Shaping a nanobody against an aminoglycoside adenylyltransferase

The target was an aminoglycoside adenylyltransferase from the Patescibacteria group, possibly a single domain of the protein. Nothing was measured experimentally: all structures and binding effects here are computational predictions.

Target sequence: MTVNKYTRQLEDLALRIAKAAKESKKDYFIGGGLAIDFFYGQITRNHHDIDFHPILEDTVWWIEWFKSRGYKVTNRLDPKFPETWRVYNFEGEAIIDMWPLQQENGVLLINCEGKYVDAGRYWKETKLVDYKKVDIRIENPQRVLEQKTRHASQSQKYRRVDLHDFKLLGKEPK

Starting nanobody: QVQLQESGGGLVQPGGSLRLSCAASGTDFSSAVMGWYRQAPGKERELVASINSNGYPHYAESVEGRFTISRDNVKNTLYLQMNSLKPEDTAMYYCRDIWRNSWGQGTQVTVSS

Modelled complex:
Amino acid sequence: MTVNKYTRQLEDLALRIAKAAKESKKDYFIGGGLAIDFFYGQITRNHHDIDFHPILEDTVWWIEWFKSRGYKVTNRLDPKFPETWRVYNFEGEAIIDMWPLQQENGVLLINCEGKYVDAGRYWKETKLVDYKKVDIRIENPQRVLEQKTRHASQSQKYRRVDLHDFKLLGKEPK
Amino acid sequence: QVQLQESGGGLVQPGGSLRLSCAASGTDFSSAVMGWYRQAPGKERELVASINSNGYPHYAESVEGRFTISRDNVKNTLYLQMNSLKPEDTAMYYCRDIWRNSWGQGTQVTVSS
Repeated sequence: MTVNKYTRQLEDLALRIAKAAKESKKDYFIGGGLAIDFFYGQITRNHHDIDFHPILEDTVWWIEWFKSRGYKVTNRLDPKFPETWRVYNFEGEAIIDMWPLQQENGVLLINCEGKYVDAGRYWKETKLVDYKKVDIRIENPQRVLEQKTRHASQSQKYRRVDLHDFKLLGKEPK
Repeated sequence: QVQLQESGGGLVQPGGSLRLSCAASGTDFSSAVMGWYRQAPGKERELVASINSNGYPHYAESVEGRFTISRDNVKNTLYLQMNSLKPEDTAMYYCRDIWRNSWGQGTQVTVSS
């Protein structure tokens, strides 16, 4: 599969995020299909966006970091998850889906309708991977695959990109 | 603990062939997702091929059609058959148990006229 220019831009932006977070001592992780590919060690397919999870208290810092580099940042205006954002490139494409999380003793929480609830994710399960000489923190690939399985159960079908990820890591979709 | 030992590297002429082997121990090899990676001097380590527990292979574009990954779950051994070798295939080749993130020590492949 030929990796398109857009996906290479996502890869590059993820590397720049990782470098900025390290320099500024900001906790974060990358989720979704890019986490699978970073764990695997190669971009294996095209991607739509970066699933980005900074720590909640750093949200304004990241918004300004993106804006200072020419990106547009908007609140998703999701009534269920009010502290969530999208980042758009100059061409108007939604390149980052930003879901900040609050950390409490290794448990990650999300603002759901004004209350912080368990996000079903844990800081200690994230992994630090060396990708193209950049240390990138990623969501545990097993958790990413489980999220894809839950999504497929709710929609009663797997997306083609999710089947690719399952074939790559040897886990059959359920 | 996982132990991986590569063998089969060497010096070969362009257009030649080599077969790499990786003997695995300390793991449930039949359930493992295994990969071959390579690193040329001054370059980043890159995927060459992987094979999941069901035998489904994945290849880097640069080697597809020339290289074949396979596994022998009786002998707990991973293979890479490399045909039509080119000078740009020159690298240290590493075996990896992907989920366990365990690496072998590498075997050198040099393609030179």

Residues are numbered sequentially along each chain, not by an antibody scheme.

The starting design sat across two helical patches of the target, one bearing F39 and Y40, the other K167, L168 and L169. From the nanobody's CDR3, R96 hydrogen-bonded to the first patch, I98 packed against it, and W99 bridged the two. In CDR2, S50 and H58 met target Y40, while N52 and Y56 met target K167. V33 in CDR1 lay against target L169, and framework residues Y37, E44 and L47 reached target Y40, K132 and Q42. Each step made one or more swaps in the template, meaning the best design so far, and was judged against it.

Step 1. R96Y with I98F: probable severe impairment. In the template, binder R96 hydrogen-bonded to the backbone of target F39 and Y40, and I98 packed against the same pair. The variant could not be placed reliably on the target. Two rigid rings may have crowded this patch while removing arginine's hydrogen-bond donors, but the pairing left the blame undivided.

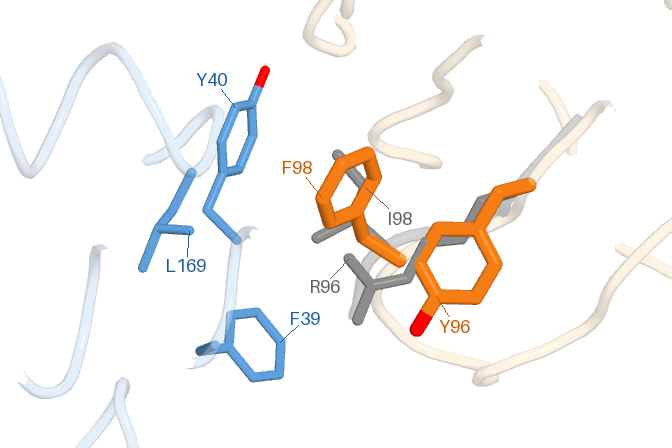
R96Y and I98F near target F39, Y40 and L169, with old side chains in gray, new ones in orange and target residues in blue. Each close-up shows one of several predicted models, with close polar atoms joined by dashes; the text follows the consensus of the predictions, so the two can differ.

Step 2. Incorporating N52M and I98Y was predicted to reduce affinity sharply. Binder N52 had hydrogen-bonded to the backbone of target K167 and rested against G170, and no dependable binding mode emerged after the swaps. Methionine lacks asparagine's polar amide, and tyrosine is much bulkier than the isoleucine it replaced beside target F39 and Y40. Either change could have been responsible.

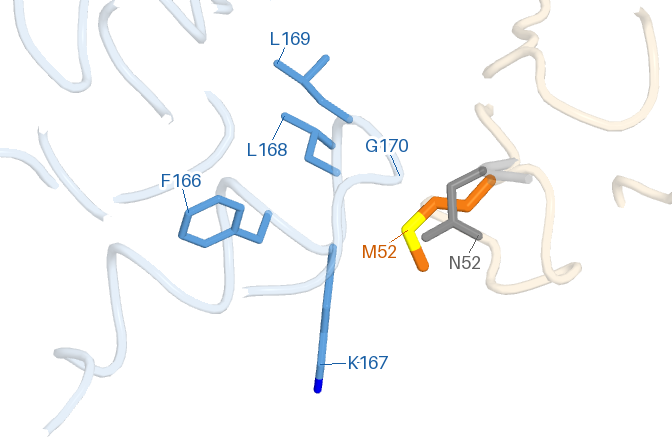
N52M, overlaid on the template's pose, near target K167, L168, L169 and G170.

Step 3. The N52A/S53E mutant was expected to bind far less avidly than the template. Alanine could not make the side-chain hydrogen bond from position 52 to target K167. Glutamate put a charge where binder S53 had only grazed target G170. The position of the nanobody became uncertain, and the two effects could not be separated.

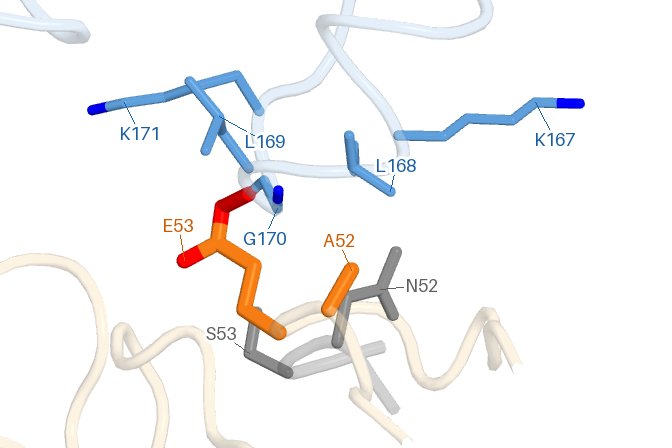
N52A and S53E beside the target stretch from K167 to K171.

Step 4. Y56D on the target: probable impairment. Binder Y56 had packed against target K167, and aspartate still did, but binder H58 lost its contact with target Y40. An acid beside a lysine looks attractive, yet no salt bridge appeared. A broad ring probably suited the lysine's long hydrocarbon stem better than a short, charged group did.

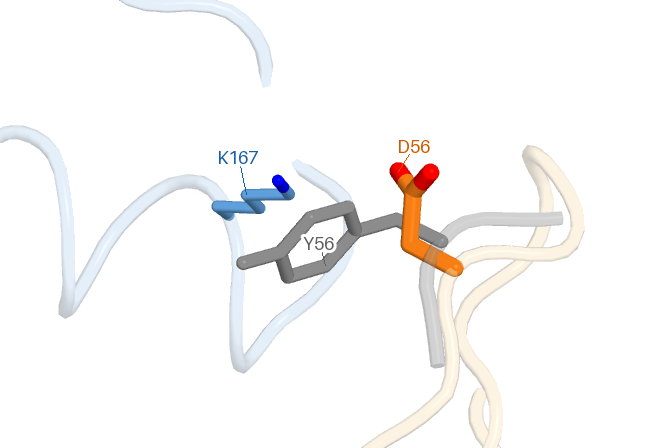
Y56D next to target K167.

Step 5. Making S50N and Y56V together was computed to lower affinity greatly. Binder S50 had both hydrogen-bonded to and packed against target Y40, while Y56 covered K167. The model found no convincing placement for the variant. Asparagine may have been too large for the space by Y40, or valine too small to cover the lysine.

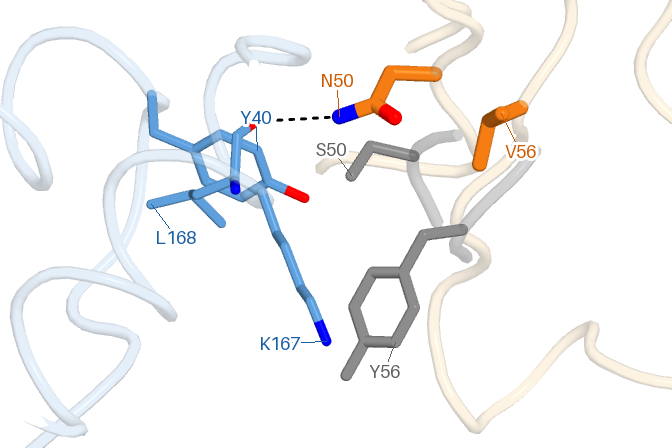
S50N and Y56V with target Y40, K167 and L168.

Step 6. The G55N mutant was predicted to bind less avidly than the template. Neither residue at this CDR2 position made a lasting contact with the target, so the contacts did not explain the result. Glycine permits backbone angles that most residues disfavor, and the loop may have relied on that freedom.

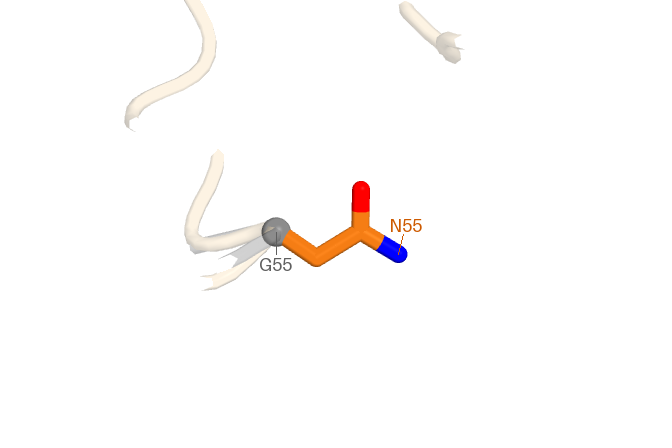
G55N, with no target residue close enough to be drawn.

Step 7. W99Y on the target: probable heavy impairment. Binder W99 had packed against target F39, P141, Q142, L145, L169 and K171, and hydrogen-bonded to the backbone of L169. With tyrosine, no reliable complex was obtained. Its single ring probably could neither fill this largely hydrophobic pocket nor put a donor where the indole NH had been. Keeping a residue aromatic does not keep its shape.

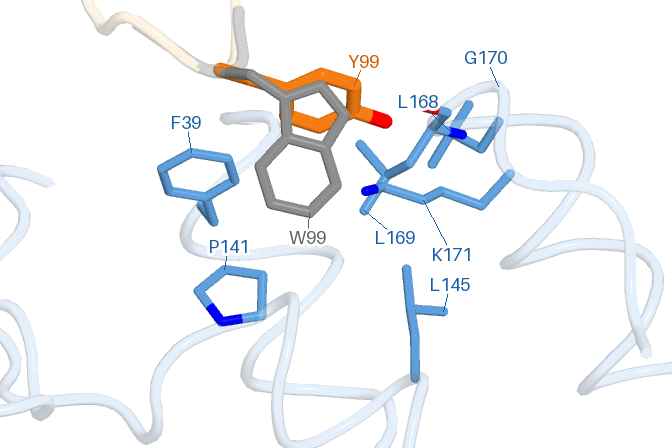
W99Y, overlaid on the template's pose, among target F39, P141, L145, L169 and K171.

Step 8. Incorporating Y56F and R96S was expected to cut affinity steeply, and the model could not settle on how the variant bound. Phenylalanine removed only a hydroxyl from the ring that had lain against target K167. Serine was probably too short to reach the backbone of target F39 and Y40 as arginine had. Chemistry made R96S the likelier cause, although it was not tested alone.

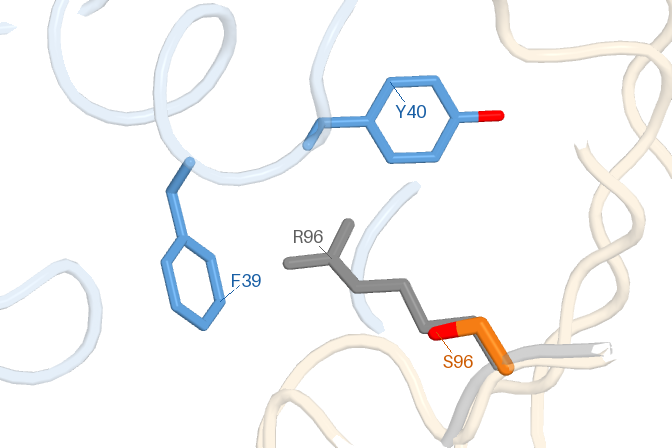
R96S, overlaid on the template's pose, near target F39 and Y40.

Step 9. The N52D mutant was predicted to bind much less avidly than the template. The hydrogen bond to target K167 and the packing on G170 gave way to an uncertain placement. Aspartate has nearly the shape of asparagine, but it is negative and lacks the amide donor. If N52 donated to the backbone carbonyl of K167, aspartate would have been repelled there. Methionine and alanine had lacked that donor too.

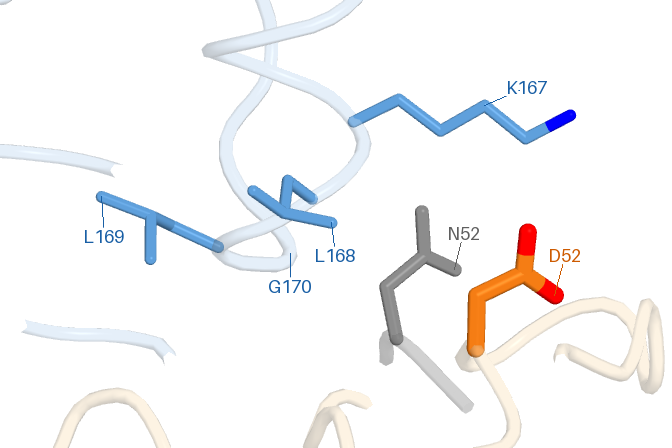
N52D near target K167, L168, L169 and G170.

Step 10. S53N with Y56W: probable improvement. Binder N53 packed against target G170, which serine had merely brushed, and W56 extended the ring's coverage from target K167 to L168. Binder H58 lost its packing on target Y40, and W99 lost L145. Fuller coverage of the helix end and adjoining loop apparently outweighed those losses, though neither swap could be credited alone. Both were carried forward into the new template.

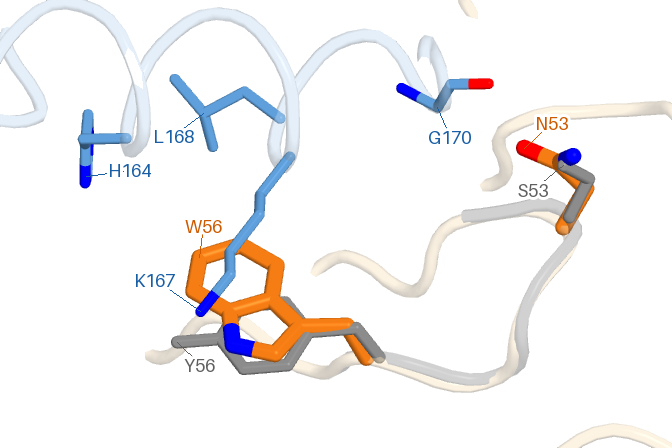
S53N and Y56W with target H164, K167, L168 and G170.

Step 11. Incorporating N52D into this template was predicted to reduce affinity drastically. Binder N52 had still been bonded to the backbone of target K167 and packed against G170, and aspartate again left no trustworthy complex. The larger neighbors at positions 53 and 56 evidently did not make the amide dispensable.

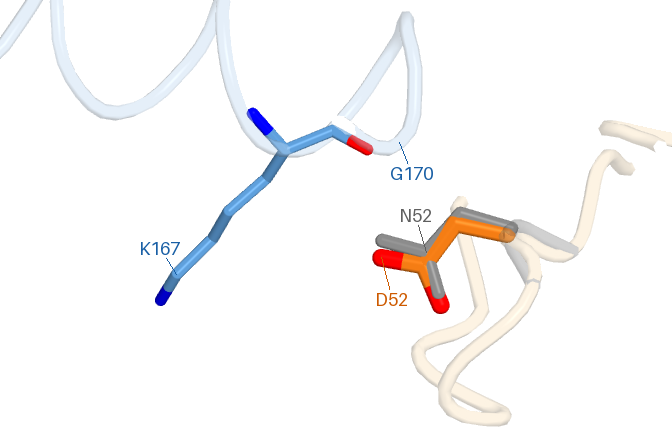
N52D, overlaid on the template's pose, beside target K167 and G170.

Step 12. The R96Y mutant was expected to bind far less avidly than the template. This isolated a swap from step 1, and it was enough by itself to leave the binding mode unresolved. Arginine's long, flexible side chain ends in several donors, well suited to the backbone carbonyls of target F39 and Y40. A single hydroxyl on a stiff ring probably could not serve both.

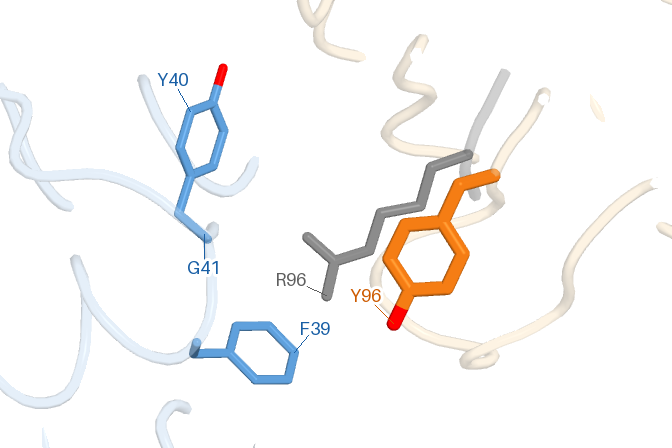
R96Y near target F39, Y40 and G41.

Step 13. N52D with R96Y: probable severe impairment. The pair removed the binder side chains bonded to the target backbone at K167 and at F39 and Y40, and no credible placement remained. As modelled, neither swap compensated for the other.

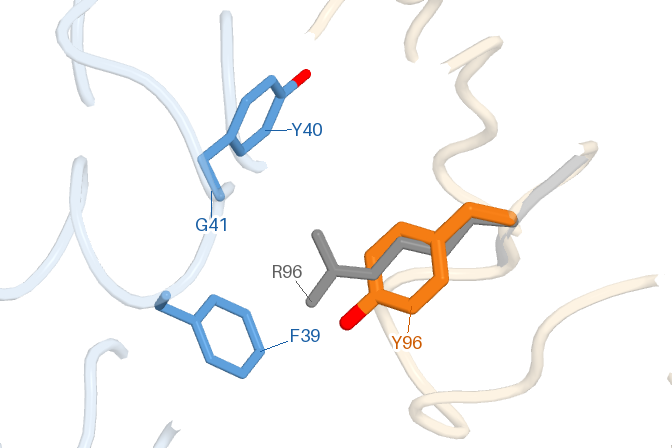
R96Y, overlaid on the template's pose, beside target F39, Y40 and G41.

Step 14. Incorporating I98L was computed to reduce affinity. Leucine packed against target F39 and Y40, as isoleucine had. Binder H58 regained contact with Y40, while a backbone hydrogen bond that the template made between binder L47 and target Q42 disappeared. These contacts gave no clear explanation. The two isomers branch at different carbons, so the site may have preferred isoleucine's exact shape, which would also fit the earlier variants with aromatic residues here.

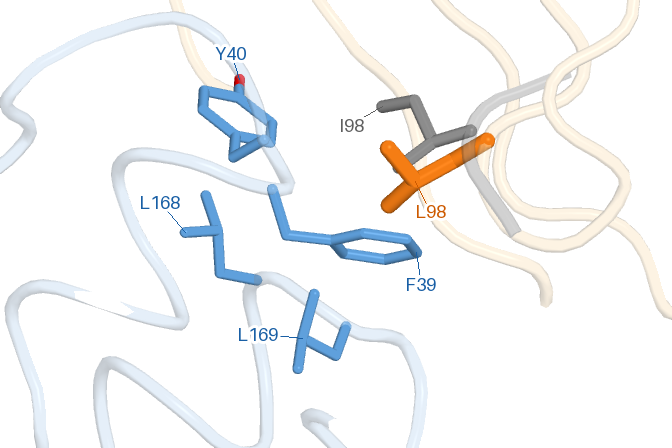
I98L among target F39, Y40, L168 and L169.

Step 15. The S50G mutant was predicted to bind more avidly than the template. Serine's hydrogen bond and packing with target Y40 shrank to a faint touch, and the backbone bond between binder L47 and target Q42 was lost. Binder H58, however, gained a hydrogen bond to Q42. Removing the side chain may have relieved crowding and let the neighbors settle, consistent with the poor result of the variant carrying the larger asparagine. S50G was kept.

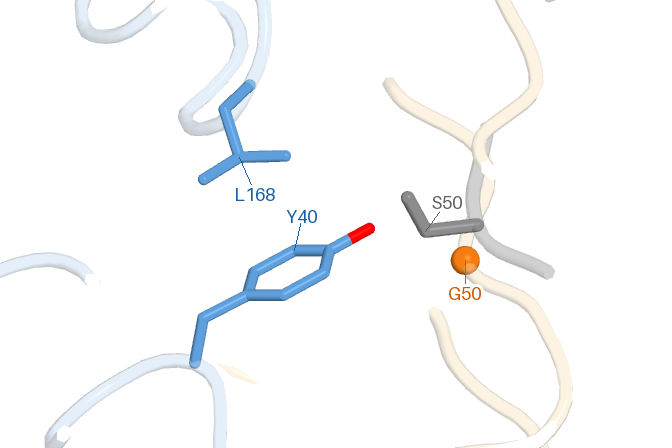
S50G near target Y40 and L168.

The best design overall carried S50G, S53N and Y56W. It was predicted to bind better than the starting nanobody, with moderate confidence in the modelled interface.

Final nanobody: QVQLQESGGGLVQPGGSLRLSCAASGTDFSSAVMGWYRQAPGKERELVAGINNNGWPHYAESVEGRFTISRDNVKNTLYLQMNSLKPEDTAMYYCRDIWRNSWGQGTQVTVSS

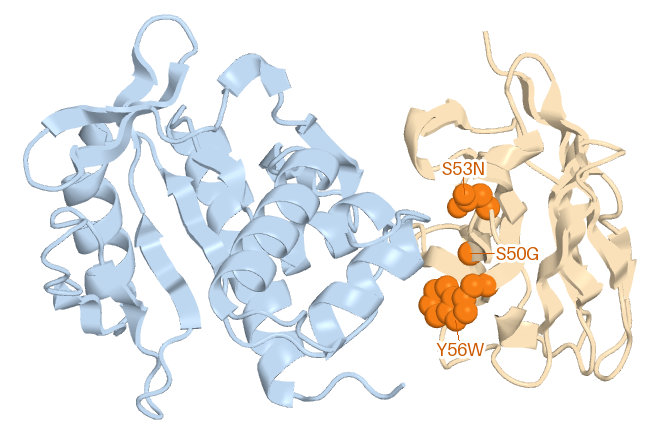
The whole final complex, with the target in pale blue, the binder in pale orange and the side chains that differ from the start as orange spheres.

For this target, the predictions favored three binder anchors: an arginine at 96 bonding to the backbone of target F39 and Y40, an asparagine at 52 bonding to the backbone of K167, and a tryptophan at 99 filling the pocket around F39, P141 and L169. Around these, they favored isoleucine at 98, glycine at 50 and 55, and the pairing of asparagine at 53 with tryptophan at 56 to cover target K167, L168 and G170. They argued against aspartate at 52 or 56, despite the nearby lysine, and against tyrosine at 96. Even conservative swaps at 98 and 99 were disfavored. The modelled gains came from adjusting CDR2 while the anchors stayed in place.